Designing a nanobody against translation initiation factor IF-1 1

How can a binder cover a greasy patch without stranding the polar groups around it? That was the problem posed by this site on translation initiation factor IF-1 1 from Burkholderia mallei. Its strands carried valine, leucine and isoleucine alongside basic residues, and its loops added polar and acidic groups, which are costly to take out of water unless they find a partner.

The target sequence was: MAKEELIELDGIVDEVLPDSRYRVTLDNGVVVGAYASGQMRRHRIRILAGDRVTLELSVYDLTKGRINFRHKDERRSDAAPRASARRR

The starting nanobody, a VHH, was: QVQLVETGGGLVQPGGSLRLSCTASGFTSSNYNSYWVRQAPGKGLEWLSGISSKTGSTSYARSVKGRFTISRDNAKNTLYLQMNSLQPDDTAVYFCVKAIWDVELEEGVQYWGQGTQVTVSS

Modelled complex:
């Protein structure tokens, strides 16, 4: 049986859903459902709305992806209030 | 009833070109994303290309980038794949796929055509 090629795409988490699921808008505008990889759960990586993530998609279900990476996007608010506006 | 019908396959010599078409009918909205996928004999499915319904942004698998071009004509409900510089390894059944994540149902919805055969041989 031939091995399936995984598609890696980046996106932004729109919403955290029940049961460790997420709604993600990919960089190309496509909305997919997502869930965290076992590796991310084992390392206790929390995923919140607004986080930038990388997903793996299977050609067998192009509507869902497994989150395998959360990008660190730390914004210090020493002069710019961008992060505080998002977290109000 | 939703239908996707692929046409344009056939026999072509190495280095040749073909244009595949996929005509959609029965869809209640135009917000489905569109893709081309192929399956070579005895192999699994291979994603080739996609086009976002919302943005029109296109993407390609590395194996076909620069040789294949996805496009669409929304007035005709038709998706296209222009295939150039075809090689024997491109021999496969080519499928049109439309898919969307339905936000209200929290479910994916995915439709496949029946496929069209492309054979690249001397």
């Amino acid at each position: 049986m031939a091995k399936e090629e995984l598609i890696e795409l980046d996106g932004i988490v729109d919403e955290v859903l029940p049961d460790s699921r997420y709604r993600v808008t990919l960089d190309n505008g496509v909305v997919v459902g997502a869930y965290a990889s076992g590796q991310m759960r084992r390392h206790r990586i929390r995923i919140l709305a607004g986080d930038r993530v990388t997903l793996e998609l299977s050609v067998y279900d192009l509507t869902k992806g497994r989150i395998n990476f959360r990008h660190k996007d730390e914004r210090r608010s020493d002069a710019a209030p961008r992060a505080s506006a998002r977290r109000r | 009833q939703v239908q996707l019908v692929e046409t344009g396959g056939g026999l072509v010599q190495p280095g040749g070109s073909l244009r595949l078409s996929c005509t959609a009918s029965g869809f209640t909205s135009s917000n489905y994303n569109s893709y081309w996928v192929r399956q070579a004999p005895g192999k699994g499915l291979e994603w080739l290309s996609g086009i976002s319904s919302k943005t029109g942004s296109t993407s390609y698998a590395r194996s076909v980038k620069g040789r294949f071009t996805i496009s669409r004509d929304n007035a005709k409900n038709t998706l296209y794949l222009q295939m150039n510089s075809l090689q024997p390894d491109d021999t496969a059944v080519y499928f049109c796929v439309k898919a969307i994540w339905d936000v209200e149902l929290e479910e994916g919805v995915q439709y496949w055509g029946q496929g069209t055969q492309v054979t690249v041989s001397s």

Structures and outcomes alike came from computation, not from experiment. Residues were numbered sequentially along each chain, without an antibody scheme. Every step changed the binder, building on the best design so far. At the outset that was the starting nanobody, which could not be placed on the target with confidence.

Step 1. The changes were Y to Q at position 35 in CDR1, S to N at position 57 in CDR2, and V to L at position 109 in CDR3. The result scored below the starting design and was dropped. An aromatic ring and a small hydroxyl side chain had become amides, and an aliphatic side chain had grown. Neither design had a reliable pose, so no contact or single change could be blamed.

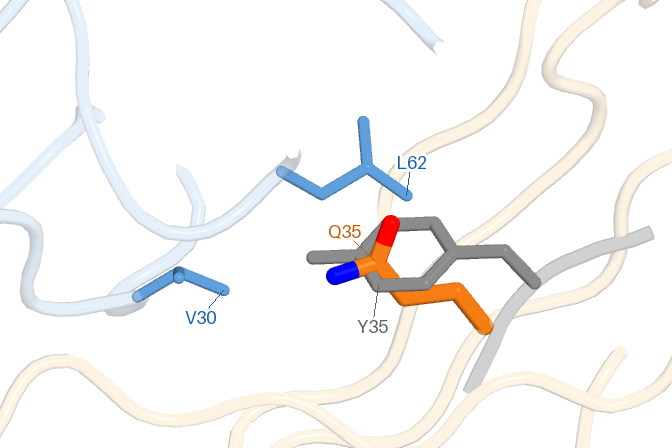
Y to Q at binder position 35 is shown with target V30 and L62, with the old side chain gray, the new one orange and the target residues blue. These views use one predicted model apiece and draw its polar contacts as dashes; the description keeps to bonds found in a majority of the models.

Step 2. Three changes were made in CDR3: I to L at position 100, E to D at position 106, and Q to L at position 110. The modelled interaction got weaker, and the starting design stayed. The changes moved a branch point, shortened an acid and removed an amide, but with the binder's placement still uncertain, their effects could not be traced.

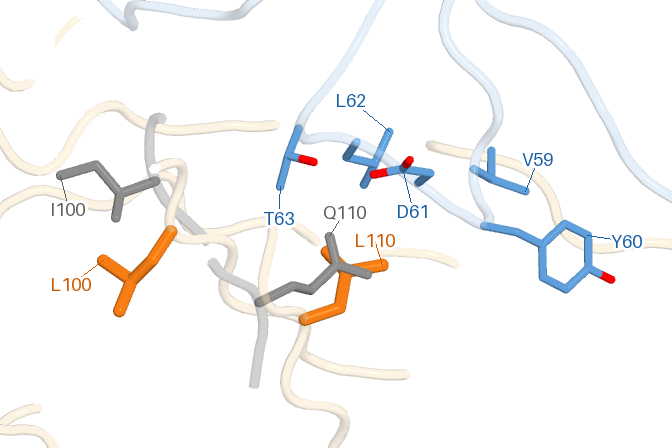
Q to L at binder position 110 and I to L at position 100 are shown with target V59 through T63.

Step 3. I to S at position 100, made alone, was expected to reduce affinity and was not kept. Serine gave up most of isoleucine's nonpolar surface. That may have mattered to the interface or to CDR3 itself, though there was no dependable complex in which to check.

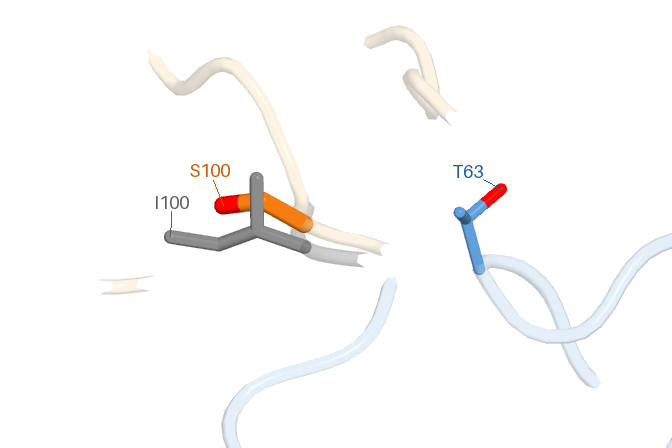
I to S at binder position 100 is shown with target T63.

Step 4. E to D at position 106, now on its own, scored about level with the starting design, which remained the best design so far. The charge was preserved on a shorter side chain, and the pose stayed unresolved. This suggested that the loss in step 2 came from the other changes or from the combination.

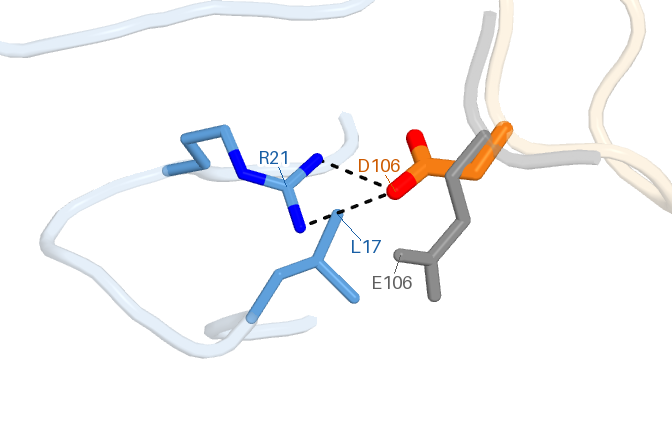
E to D at binder position 106 is shown with target L17 and R21.

Step 5. V to F at position 109 in CDR3 scored far above the starting design and was carried forward. The nanobody now had a well-defined pose, yet its F109 only grazed target T63, too little to explain the gain. The larger, aromatic side chain may instead have helped to organize CDR3. In this pose, binder W101 lay against target R23 and the stretch from V31 to G33, while binder S52, T55 and Q110 made hydrogen bonds to the backbone of the target's loops.

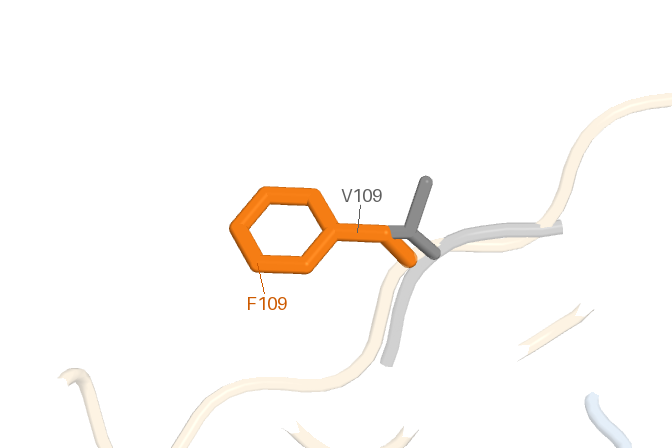
V to F at binder position 109 is shown, with no target residue near enough to be drawn.

Step 6. V to P at position 103 in CDR3 left the modelled interaction about as strong as in the best design so far, and valine was retained. Valine had rested against target R23, whereas proline hardly reached it. Binder W101 also lost its contact with that arginine, while binder W47 and S59 met target A85. These gains and losses may have roughly cancelled.

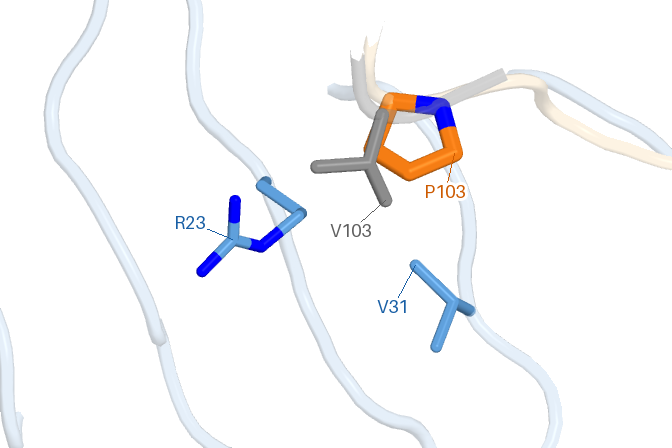
V to P at binder position 103 is shown with target R23 and V31.

Step 7. With T to Q at position 55 in CDR2, the modelled interaction got far weaker, so threonine stayed. Its hydrogen bond to the backbone of target N28 gave way to simple packing against that residue. Binder E106 lost its salt bridge to target R21, and binder Q110 its hydrogen bond to target V59. The longer side chain may have disturbed the wider fit, and a new salt bridge from binder R62 to target E5 evidently did not compensate.

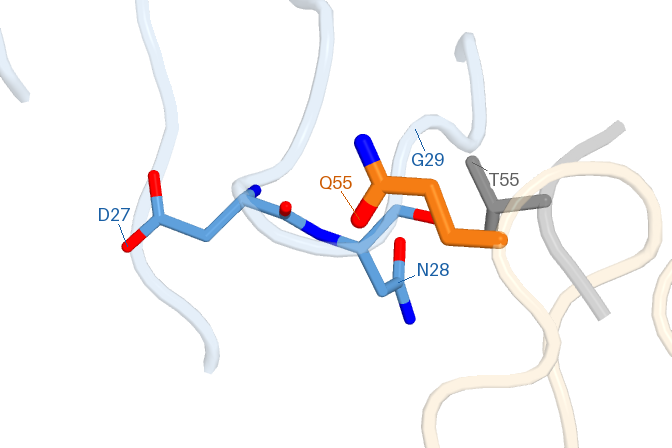
T to Q at binder position 55 is shown with target D27, N28 and G29.

Step 8. S to K at position 52, also in CDR2, scored far below the best design so far and was discarded. Serine had made a hydrogen bond to the backbone of target N28, but with lysine the binder could no longer be placed reliably. A long, charged side chain probably did not fit where a small one had approached the main chain.

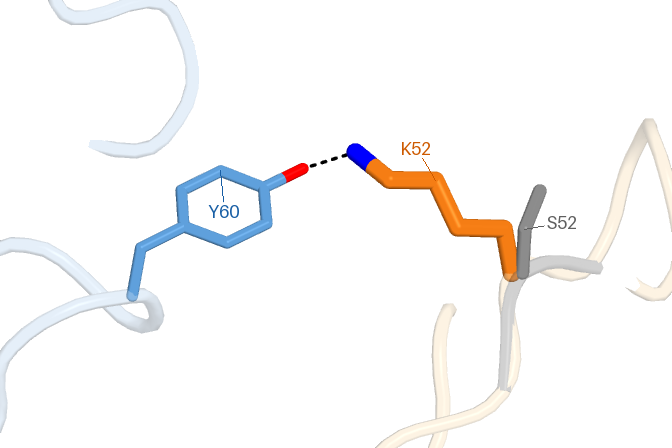
S to K at binder position 52 is shown with target Y60, with the old binder laid onto the new pose.

Step 9. S to L at position 52 was expected to reduce affinity greatly, and serine was again retained. The defined pose, with serine's hydrogen bond to target N28, disappeared once more. Since leucine is neutral, charge alone could not explain both results. A need for small size, a hydroxyl group or both seemed more likely.

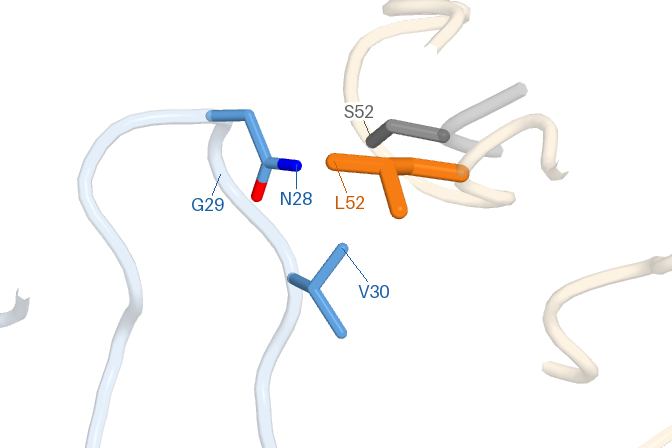
S to L at binder position 52 is shown with target N28, G29 and V30.

Step 10. This step combined W to M at position 101, V to Q at position 103, and F to L at position 109, all in CDR3. It scored about the same as the best design so far and was not adopted. In a shifted pose, methionine kept tryptophan's contacts with target V32 and G33 but exchanged target R23 and V31 for T63 and K64. Binder Q103 packed against target V31 and used its backbone to hydrogen-bond to target R23, while binder L109 just brushed target T63. The loop seemed to have found a comparable way to cover the strand, though none of these changes was tested alone.

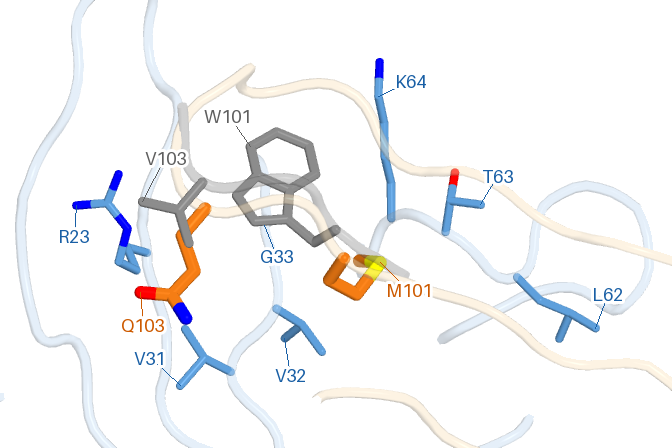
W to M at binder position 101 and V to Q at position 103 are shown with target R23, V31 through G33, and L62 through K64.

Step 11. T to D at position 55 made the modelled interaction much weaker and was rejected. Aspartate lost threonine's hydrogen bond to the backbone of target N28 and scarcely met that residue, although binder S57 picked up such a bond. A carboxylate cannot donate a hydrogen bond and is repelled by carbonyl oxygens, which may have made it a poor neighbour for this loop.

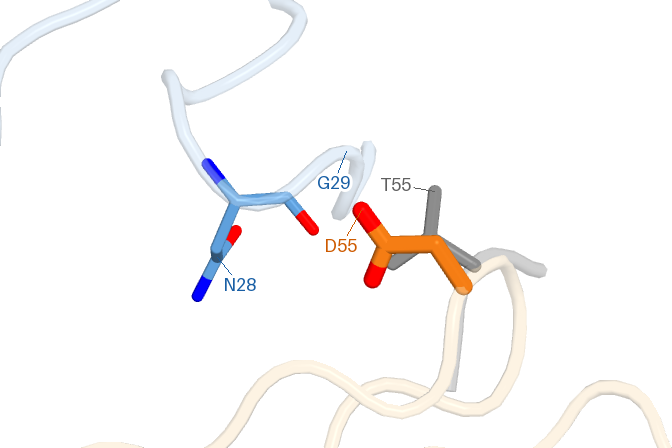
T to D at binder position 55 is shown with target N28 and G29.

Step 12. The design with Q to Y at position 110 in CDR3 scored far below the best design so far and was set aside. Glutamine had hydrogen-bonded to the backbone of target V59 and L62 while packing against the latter. With tyrosine, no trustworthy pose remained. A slender amide can donate and accept hydrogen bonds through separate atoms, an arrangement the bulky ring presumably could not reproduce.

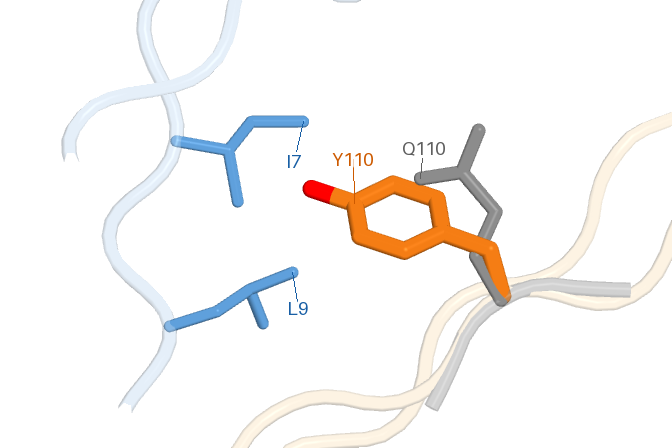
Q to Y at binder position 110 is shown with target I7 and L9, with the old binder laid onto the new pose.

Step 13. W to N at position 101 was expected to reduce affinity sharply, so tryptophan stayed. Its ring system had covered target R23, V31, V32 and G33, whereas the asparagine variant found no convincing placement. Taken with the methionine tolerated in step 10, this suggested that the patch needed a large nonpolar surface, which a short amide could not supply.

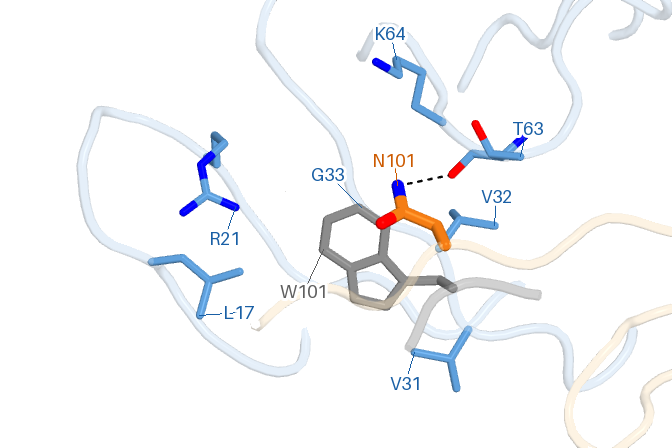
W to N at binder position 101 is shown with target residues including L17, V31, V32, G33 and T63.

Step 14. E to D at position 106 was tried again, now in the binder carrying F109. Predicted affinity was essentially unchanged, and glutamate was kept. Aspartate preserved the salt bridge to target R21 but no longer packed against target L17, so charge seemed to matter more than length. Binder S52 and T55 lost their hydrogen bonds to target N28, perhaps offset by new framework contacts with the target's N-terminus.

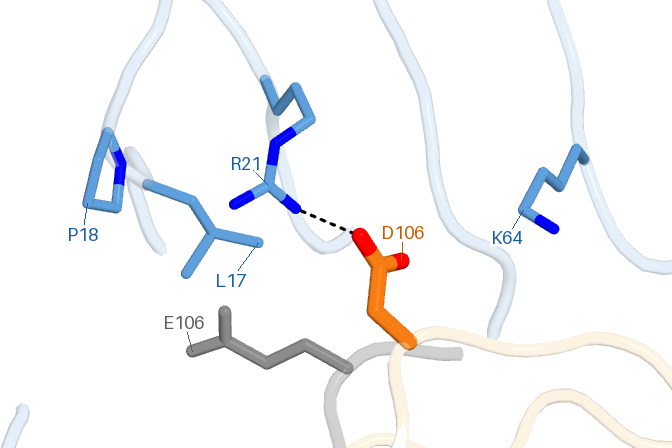
E to D at binder position 106 is shown with target L17, P18, R21 and K64.

Step 15. T to N at position 55 scored on a par with the best design so far and did not replace it. Asparagine only skimmed target N28 and G29, without threonine's hydrogen bond to the backbone. Losing that bond therefore could not by itself explain steps 7 and 11. Glutamine's extra length and aspartate's charge were the likelier causes, since asparagine, like threonine, is short and neutral.

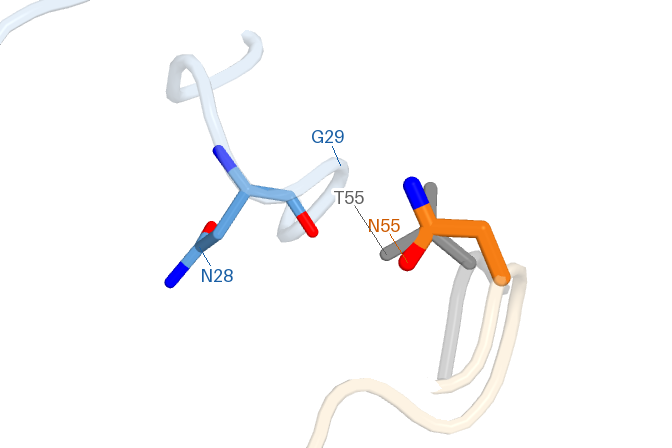
T to N at binder position 55 is shown with target N28 and G29.

Step 16. The changes were N to D at position 33 in CDR1, S to G at position 57 in CDR2, and I to R at position 100 in CDR3. The modelled interaction got stronger, and all three were carried forward. Their own contacts explained little: position 33 still lay against target V30, position 100 still grazed target T63, and glycine gave up most of serine's contact with target N28. Binder S52, however, moved its hydrogen bond from the backbone of target N28 to that of G29 and settled against target G29 and V30. A closer seating of CDR2 may have helped, but no single change could be credited.

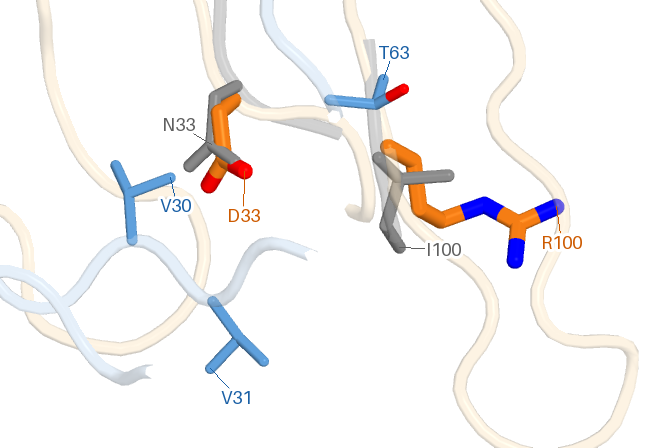
N to D at binder position 33 and I to R at position 100 are shown with target V30, V31 and T63.

Step 17. N to D at position 31 in CDR1 was expected to enhance affinity slightly, and it joined the best design so far. Neither residue held a consistent contact with the target, so the contacts offered no explanation. Long-range attraction between the new negative charge and this arginine-rich target was one possibility.

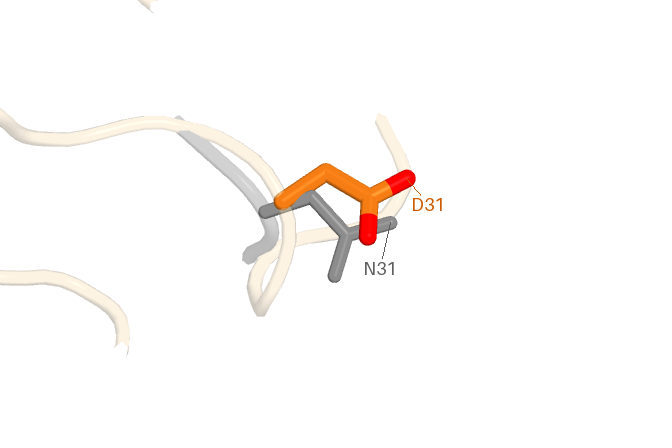
N to D at binder position 31 is shown, with no target residue close enough to appear.

Step 18. S to I at position 52 and G to S at position 57, both in CDR2, were combined with F to V at position 109 in CDR3. The result scored far below the best design so far and was dropped. The pose shifted, and isoleucine lay against target N28 and V30 without serine's hydrogen bond to target G29. Binder S57 made no lasting contact, and binder V109, like the phenylalanine, only brushed target T63. Binder T55 also lost its hydrogen bond, and binder E106 came near the like-charged target E15. Earlier steps cast suspicion on both the bulk at 52 and the valine at 109, but their shares could not be separated.

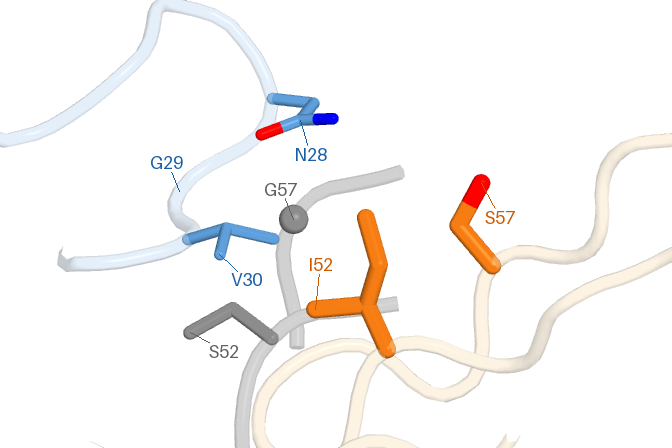
S to I at binder position 52 and G to S at position 57 are shown with target N28, G29 and V30.

The best design overall was the one from step 17, which scored far above the start and had a confidently predicted interface. It carried N to D at positions 31 and 33, S to G at position 57, I to R at position 100, and V to F at position 109.

Its sequence was: QVQLVETGGGLVQPGGSLRLSCTASGFTSSDYDSYWVRQAPGKGLEWLSGISSKTGGTSYARSVKGRFTISRDNAKNTLYLQMNSLQPDDTAVYFCVKARWDVELEEGFQYWGQGTQVTVSS

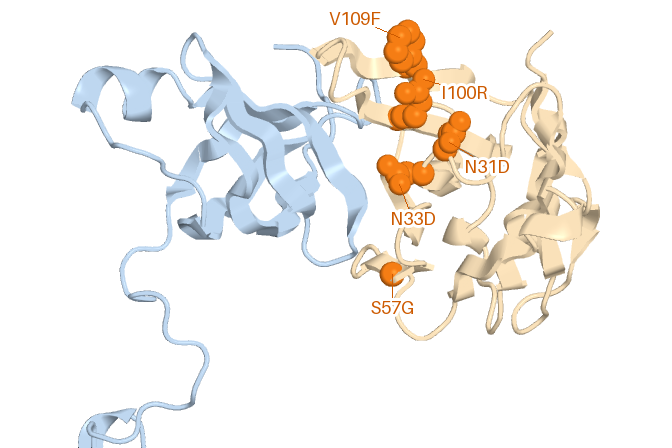
The whole final complex is shown with the target pale blue, the binder pale orange and the side chains that differ from the start as orange spheres.

So what did this target want from a binder? In CDR3, the predictions favored a large nonpolar side chain at position 101, where tryptophan finally covered target L17, R23, V31 through G33, and T63. They favored glutamine at 110 for its hydrogen bonds to the backbone of target V59 and L62, and phenylalanine over valine at 109, probably for an indirect role. Positions 103 and 106 were more forgiving.

In CDR2, facing target N28 through V30, the predictions favored a small serine at 52 and a short, neutral, polar residue at 55. Binder D33, G57 and R100 were supported only as a group, with a slight further benefit from D31. Binder Y35 and the framework residues V37, L45 and W47 completed the modelled packing against target I7, V59, Y60 and L62, although none was tested alone. The things to avoid, according to the predictions, were bulk at 52, extra length or negative charge at 55, a small polar residue at 101, and an aromatic ring in place of the amide at 110.